Researcher: The target is a DUF4402 domain-containing protein from Pseudomonadota: MSGSNIVPNPSVSLPFLIVAAAFSSSAAAQTRSSTSADASVVILRAASAEQAEPLDFGRVMPSATGGVMTLSPDGALNCTGGMICASRGQAARFRLTGSDDVVTIGISESVALAGPGGESVALRPLVSAREVTLRGGSGDLSVGGTLTIAGNQAPGAYTGRYVLDLQYQ

The starting minibinder is: DKDKEYLFLGPRFIDDDGKIVYDAANGVYVRVKDDSDDFEKKKFKLSLDLSDYDVDFSKYDSLRLEIDVKAENGEPYIARAKLKLK

Predicted starting complex, target first:
Amino acid sequence: MSGSNIVPNPSVSLPFLIVAAAFSSSAAAQTRSSTSADASVVILRAASAEQAEPLDFGRVMPSATGGVMTLSPDGALNCTGGMICASRGQAARFRLTGSDDVVTIGISESVALAGPGGESVALRPLVSAREVTLRGGSGDLSVGGTLTIAGNQAPGAYTGRYVLDLQYQ
Amino acid sequence: DKDKEYLFLGPRFIDDDGKIVYDAANGVYVRVKDDSDDFEKKKFKLSLDLSDYDVDFSKYDSLRLEIDVKAENGEPYIARAKLKLK
């Protein structure tokens, strides 16, 4: 087979990408105007992230008014509103892998952390960088965030998941 | 090594904000033969017929083009380009 293995399928209207040549439909295409654009693609390893450390805000003692619990991507933890940060927090740490190029980081804007009685705490994740340059096929990313905690927040473990998205620039 | 087979599946078009504005639901099969030991950072020329895609390209100065690539050795690759439209 040639350098292009394009299989026409009448039930699917798919664009065709070929390295060497493009083929057009016969008589019906003769009345059509086509617009071509040239692109030079570069081959990169798919970007991926492996979590080395999870995001963990630790223990907090709530207050009557509530407040904000902030964990920086470097691991610094702060509580406001009369709440007490009763333990250390831990920023998430990721090892990124791919080709030596710049990766743009996307992350969930807001995540509801679920408590045992159906209660909720809002998490807004915060990345250490919105772009990471991979060197030697790798890079690092840290994730912190803020929690918005209600007054007299019900006790219990609050958990949830956030989405981390990697795109080459 | 002899020629290795790489299967290109796509495309996706992505705007400057990172939003996918087109994503081929069914793959497009393009077999690429390459005998190099280093497929990473290889470059290929593609010629696109923009009329094949349900996208109003006149809305964009440029779009990012991504194509998933399946290699025989199982290594996942992406073919990436910037498509300048204006």
């Amino acid at each position: 087979m040639s350098g292009s293995n394009i299989v026409p399928n009448p039930s699917v209207s798919l664009p065709f990408l070929i390295v060497a040549a493009a083929f057009s439909s016969s008589a019906a295409a003769q009345t059509r105007s086509s617009t071509s654009a040239d692109a030079s693609v570069v081959i990169l390893r798919a970007a991926s992230a492996e979590q080395a450390e999870p995001l963990d805000f630790g223990r907090v003692m709530p207050s009557a008014t509530g407040g904000v619990m902030t964990l920086s991507p470097d691991g610094a933890l702060n509580c406001t509103g009369g709440m007490i940060c009763a333990s250390r927090g831990q920023a998430a740490r990721f090892r990124l892998t791919g080709s030596d190029d710049v990766v743009t980081i996307g992350i969930s804007e807001s995540v509801a952390l679920a408590g045992p009685g159906g209660e909720s705490v809002a998490l807004r994740p915060l990345v250490s960088a919105r772009e990471v340059t991979l060197r030697g096929g790798s890079g690092d990313l840290s994730v912190g965030g803020t929690l918005t905690i209600a007054g007299n927040q019900a006790p219990g473990a609050y958990t949830g998941r956030y989405v981390l998205d990697l795109q080459y620039q | 090594d002899k020629d290795k087979e790489y299967l290109f599946l796509g495309p996706r078009f992505i705007d400057d904000d990172g939003k996918i504005v087109y994503d081929a639901a069914n793959g497009v099969y393009v077999r690429v033969k390459d005998d190099s030991d280093d497929f990473e950072k290889k470059k290929f020329k593609l010629s696109l017929d923009l009329s094949d895609y349900d996208v109003d390209f006149s809305k964009y100065d440029s779009l990012r083009l991504e194509i998933d690539v399946k290699a025989e050795n199982g290594e996942p690759y992406i073919a990436r380009a910037k498509l300048k439209l204006k």

Where does it sit?

Modeller: Binder strands flank the target's Thr35 to Ala46 stretch, pairing with its backbone and covering Val41 and Ile43. Target Arg45 and Asp101 form salt bridges with the binder. All structures and binding effects here are computed, not measured.

Researcher: Should I worry that valine in place of Lys42, tyrosine in place of Leu46 and isoleucine in place of Tyr77 might wreck binding?

Modeller: Yes, binding is predicted to worsen sharply, with no reliable pose. Binder Leu46 normally rests on target Val41, and Tyr77 covers target Ile43, Leu44 and Arg45. Enlarging one and shrinking the other may spoil the fit.

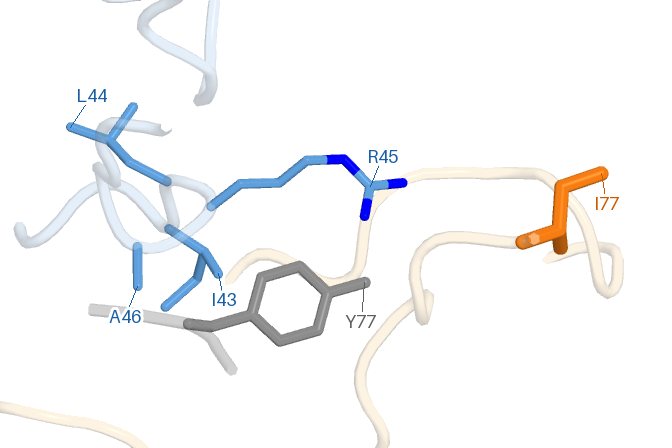
Isoleucine in place of Tyr77, overlaid on the earlier pose near target Ile43 to Ala46, with old side chains gray, new ones orange and target residues blue. The close-ups each come from a single predicted structure, whose polar contacts are dashed; some don't hold up in repeat predictions, and the text doesn't count them.

Researcher: Compared with the running best, does valine in place of Phe39, glycine in place of Lys41 and methionine in place of Glu66 improve binding?

Modeller: Yes, predicted binding improves, so this mutant becomes the running best. Met66 gains nonpolar packing against target Tyr168. Gly41 keeps its backbone pairing with target Ile43 but loses Leu44 and Asp100, while Val39 only grazes Ile43. The pose shifts, and binder Asp38 gains a salt bridge to target Arg45. No single replacement can take the credit.

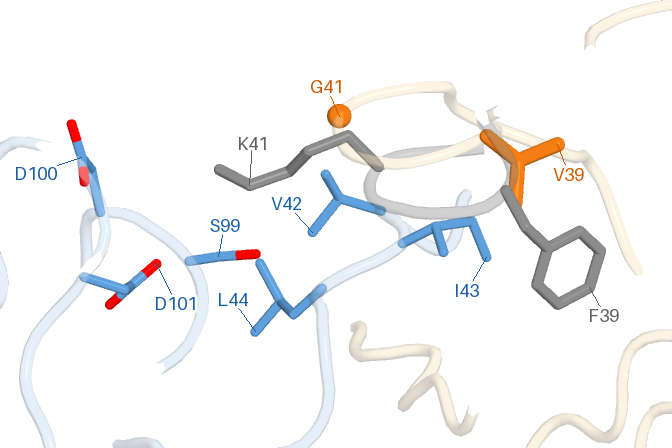
Glycine in place of Lys41 and valine in place of Phe39, near target Val42 to Leu44 and Ser99 to Asp101.

Researcher: Does phenylalanine in place of Leu9, aspartate in place of Glu40 and lysine in place of Ala79 gain affinity?

Modeller: No, predicted affinity falls steeply, and no convincing complex forms. Binder Glu40 reaches target Arg45 and Ser99, which the shorter aspartate may struggle to do. Lysine also brings bulk and charge where Ala79 meets the target's nonpolar Val41.

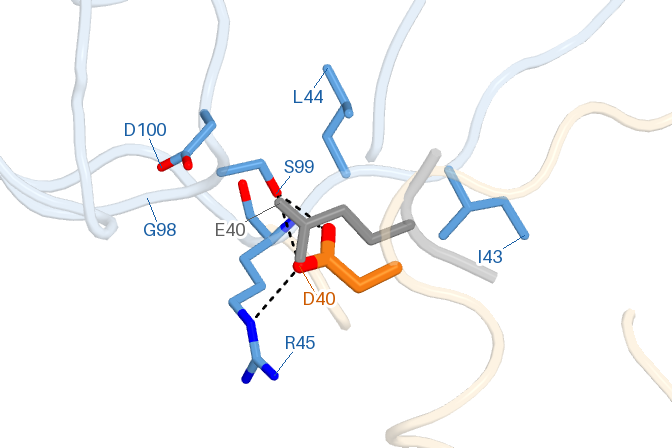
Aspartate in place of Glu40, near target Arg45 and Ser99.

Researcher: Can I order tryptophan in place of Val39, isoleucine in place of Lys42, leucine in place of Lys43 and histidine in place of Arg80 without losing binding?

Modeller: No, expect a large drop. Trp39 packs against target Ile43, and binder positions 42 and 43 keep their contacts. His80, though, loses the salt bridge to target Asp101 and the hydrogen bond to Gln169. Being shorter and mostly neutral, it is a plausible culprit.

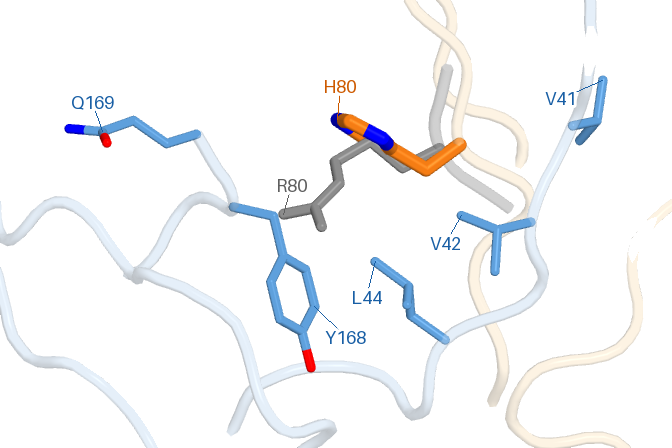
Histidine in place of Arg80, near target Val42, Leu44 and Gln169.

Researcher: Might asparagine in place of Asp23, glutamate in place of Asp49 and phenylalanine in place of Leu65 damage binding?

Modeller: Yes, the prediction is worse. Glu49 gains a hydrogen bond to target Thr35, and neither Asn23 nor Phe65 makes steady contact. However, the pose shifts, and binder Asp38 and Glu75 both lose target Arg45, which may outweigh the gain.

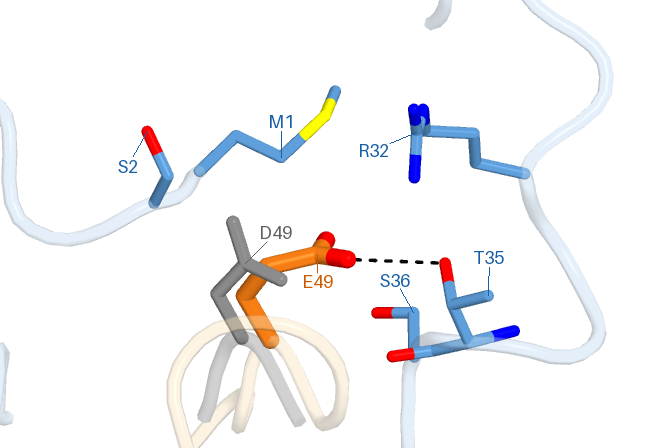
Glutamate in place of Asp49, near target Thr35 and Ser36.

Researcher: Does histidine in place of Asn26, serine in place of Asp38, arginine in place of Glu40 and glycine in place of Asp68 beat the running best?

Modeller: No, modelled binding declines severely, leaving no dependable pose. Binder Asp38 and Glu40 both pair with target Arg45. This mutant removes both acids and puts a probably repulsive positive charge there.

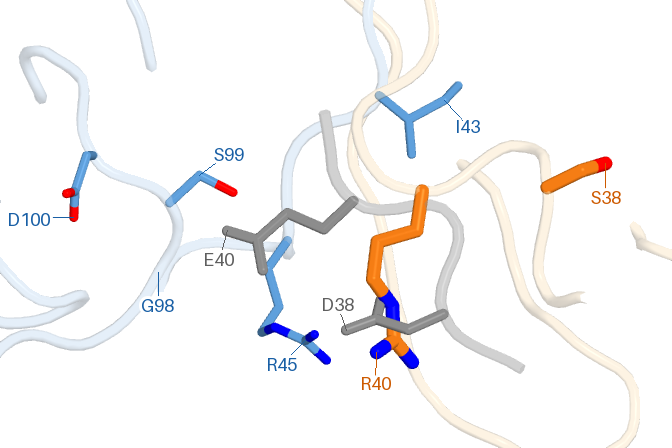
Arginine in place of Glu40 and serine in place of Asp38, overlaid on the earlier pose near target Arg45 and Ser99.

Researcher: Is there an affinity gain from lysine in place of Leu9, proline in place of Glu40 and lysine in place of Glu75?

Modeller: No, computed affinity is much lower. Pro40 still touches target Arg45, but its side chain can neither pair with that charge nor hydrogen-bond to Ser99. The salt bridges from binder positions 75 and 38 vanish too, again suggesting that Arg45 needs acidic partners.

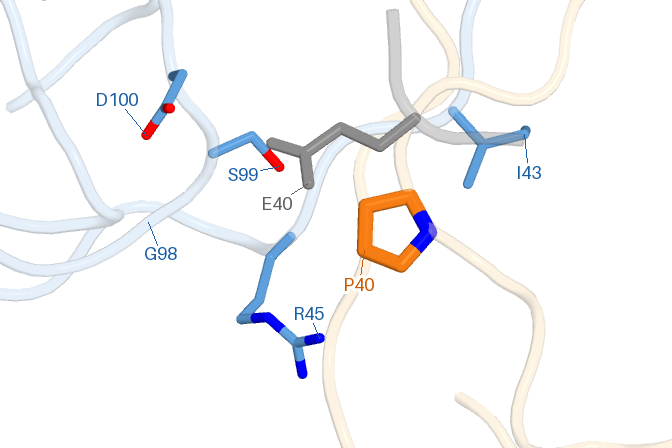
Proline in place of Glu40, near target Arg45 and Ser99.

Researcher: Is it safe to order histidine in place of Asn26, asparagine in place of Lys43, serine in place of Asp49 and methionine in place of Arg80?

Modeller: No, binding is expected to drop. Asn43 trades packing on target Val42 for a hydrogen bond to Ser40. Met80 packs against target Leu44 and Tyr168 but loses the polar links to Asp101 and Gln169, so nonpolar contact may not substitute fully for arginine.

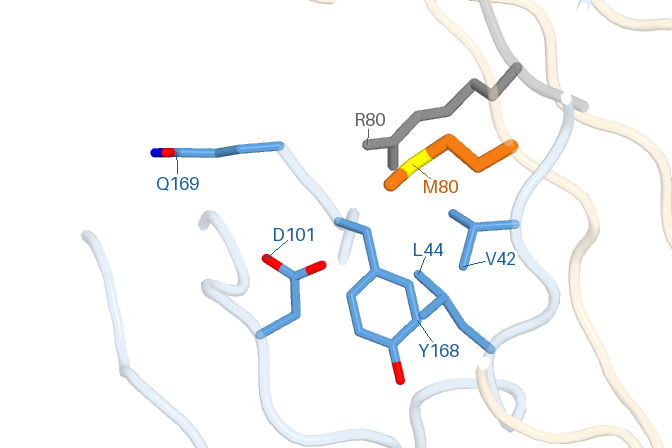
Methionine in place of Arg80, near target Leu44, Asp101, Tyr168 and Gln169.

Researcher: Should I be concerned about phenylalanine in place of Asn26, phenylalanine in place of Val39, glutamine in place of Lys70 and leucine in place of Ala79?

Modeller: Yes, predicted binding is far weaker, despite added packing. Phe26 reaches target Asn9 and Ser13, and both Phe39 and Leu79 press on target Ile43. The bulk may displace the binder, whose Asp38 loses target Arg45.

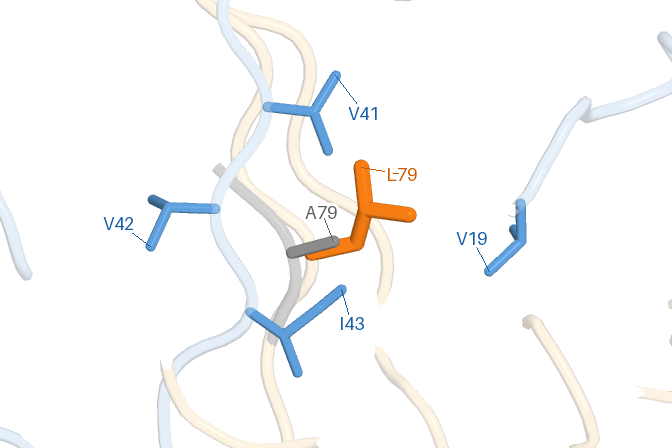
Leucine in place of Ala79, near target Val41 and Ile43.

Researcher: Against the running best, is binding better with arginine in place of Lys42, tyrosine in place of Leu48 and glutamate in place of Arg80?

Modeller: No, it declines greatly in the prediction, with no trustworthy pose. Glu80 would face target Asp101 with a like charge. Tyr48 might also disturb the binder's backbone pairing with target Ala37.

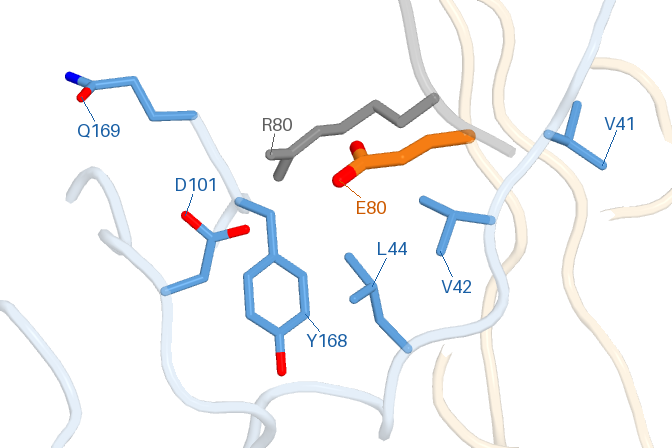
Glutamate in place of Arg80, near target Leu44, Asp101 and Gln169.

Researcher: Does methionine in place of Val39, tyrosine in place of Leu48, valine in place of Ala79 and tyrosine in place of Arg80 raise affinity?

Modeller: No, predicted affinity plunges, and the pose is again uncertain. Tyr80 cannot supply the charge for target Asp101, and Val79 may crowd target Val41. Tyr48 is shared with the previous mutant, so the cause stays open.

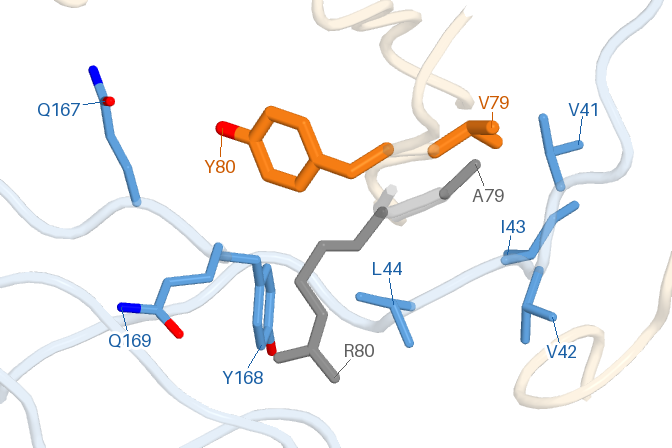
Tyrosine in place of Arg80 and valine in place of Ala79, near target Val41 to Leu44 and Gln167 to Gln169.

Researcher: Can I order glutamine in place of Lys43, isoleucine in place of Phe44 and serine in place of Asp49 without a binding penalty?

Modeller: Yes, predicted binding holds steady, though the running best stays. Ile44 preserves backbone pairing with target Val41 and packing on Ile43, so an aromatic ring seems dispensable. Gln43 gives up packing on target Val42, and position 49 remains marginal.

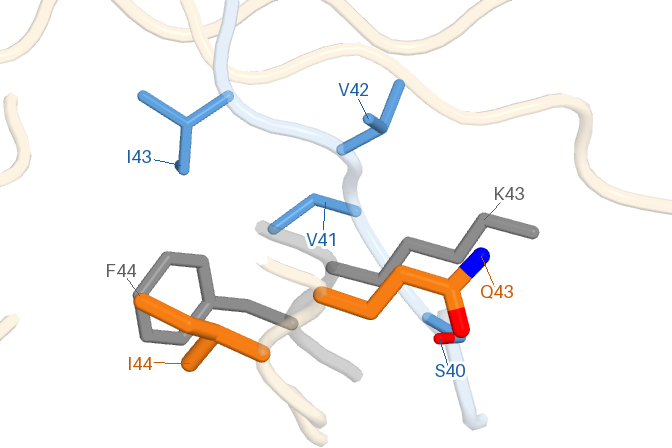
Isoleucine in place of Phe44 and glutamine in place of Lys43, near target Ser40 to Ile43.

Researcher: Could serine in place of Asp1, asparagine in place of Asp23, phenylalanine in place of Leu65 and lysine in place of Pro76 hurt binding?

Modeller: No, they are predicted to enhance it, making this the running best. Lys76 keeps the backbone pairing with target Ala46 but loses proline's packing, and the other three make no steady contact. As the pose shifts, binder Gly18 bonds to target Gln167 and Phe44 packs on target Val41, while other packing is lost. The contacts don't clearly explain the gain, and Asn23 and Phe65 also appear in a weaker mutant.

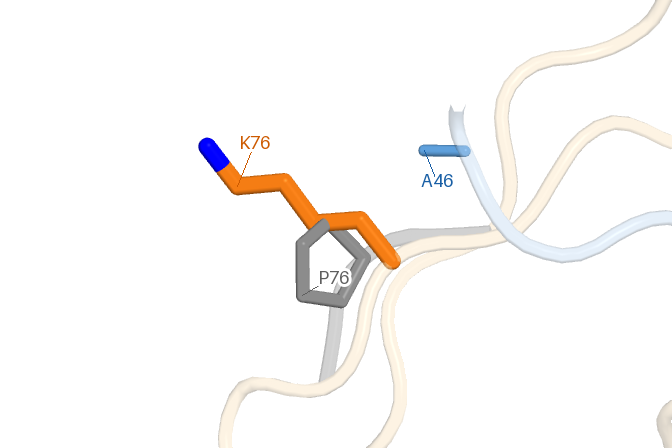
Lysine in place of Pro76, beside target Ala46.

Researcher: Does phenylalanine in place of Tyr22, glutamate in place of Ala25 and glutamate in place of Asp49 improve on that running best?

Modeller: No, computed binding is on a par, so these are not kept. Glu49 packs on target Thr35 and hydrogen-bonds to Ser36, but binder Gly18 loses target Gln167, perhaps cancelling the benefit. Binder positions 22 and 25 make little or no contact.

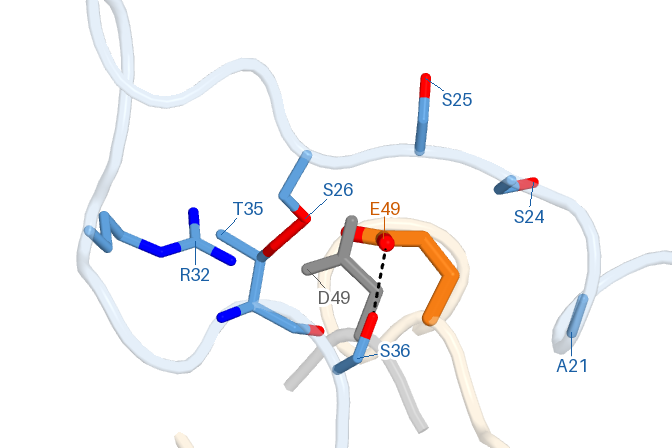
Glutamate in place of Asp49, near target Thr35 and Ser36.

Researcher: Is affinity higher with tyrosine in place of Arg31, aspartate in place of Ser51, glutamine in place of Lys76 and leucine in place of Ala79?

Modeller: No, it is predicted to be far lower. Tyr31 makes no steady contact, Asp51 only brushes target Thr35, and Gln76 keeps its backbone pairing. Leu79 packs on target Val41 and the pose shifts. Crowding is possible, but the contacts offer no clear cause.

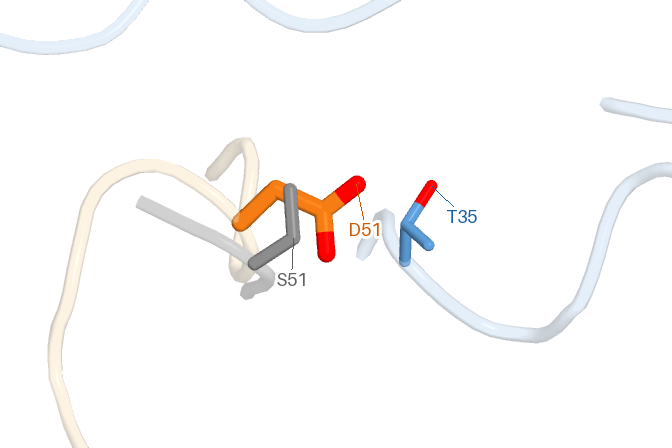
Aspartate in place of Ser51, near target Thr35.

Researcher: Which design is best overall?

Modeller: The one carrying Ser1, Asn23, Val39, Gly41, Phe65, Met66 and Lys76, which has a confidently modelled interface and better predicted binding than the start: SKDKEYLFLGPRFIDDDGKIVYNAANGVYVRVKDDSDDVEGKKFKLSLDLSDYDVDFSKYDSLRFMIDVKAENGEKYIARAKLKLK

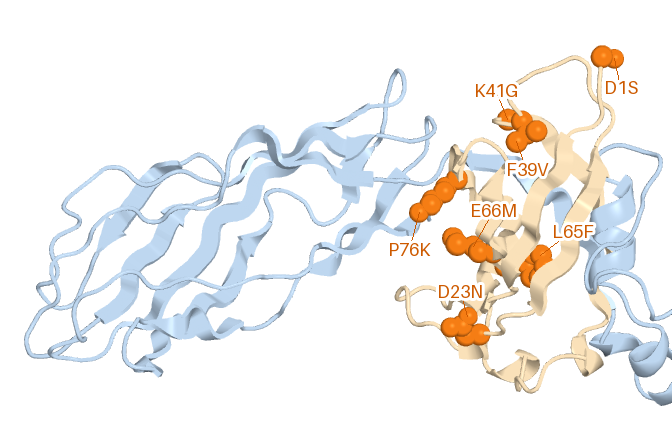
The final complex, with the target pale blue, the binder pale orange and side chains that differ from the start as orange spheres.

Researcher: What does this target want from a binder?

Modeller: The predictions favor backbone pairing along both sides of the target's Thr35 to Ala46 stretch. They favor acids at binder positions 38, 40 and 75 around target Arg45, especially glutamate at 40, and arginine at 80 for target Asp101 and Gln169.

Between these charges, hydrophobic binder residues at 44, 46 and 77 cover target Val41 and Ile43. In the final model, binder Phe8 and Val28 also meet the target's nonpolar patch around Phe23, and Met66 meets target Tyr168. Binder positions 43 and 49 appear more forgiving.

Avoid removing or reversing those charges, enlarging binder Ala79, or putting tyrosine at 46 or 48. Every such mutant has weaker predicted binding, though each carries other replacements too, so these lessons are inferences.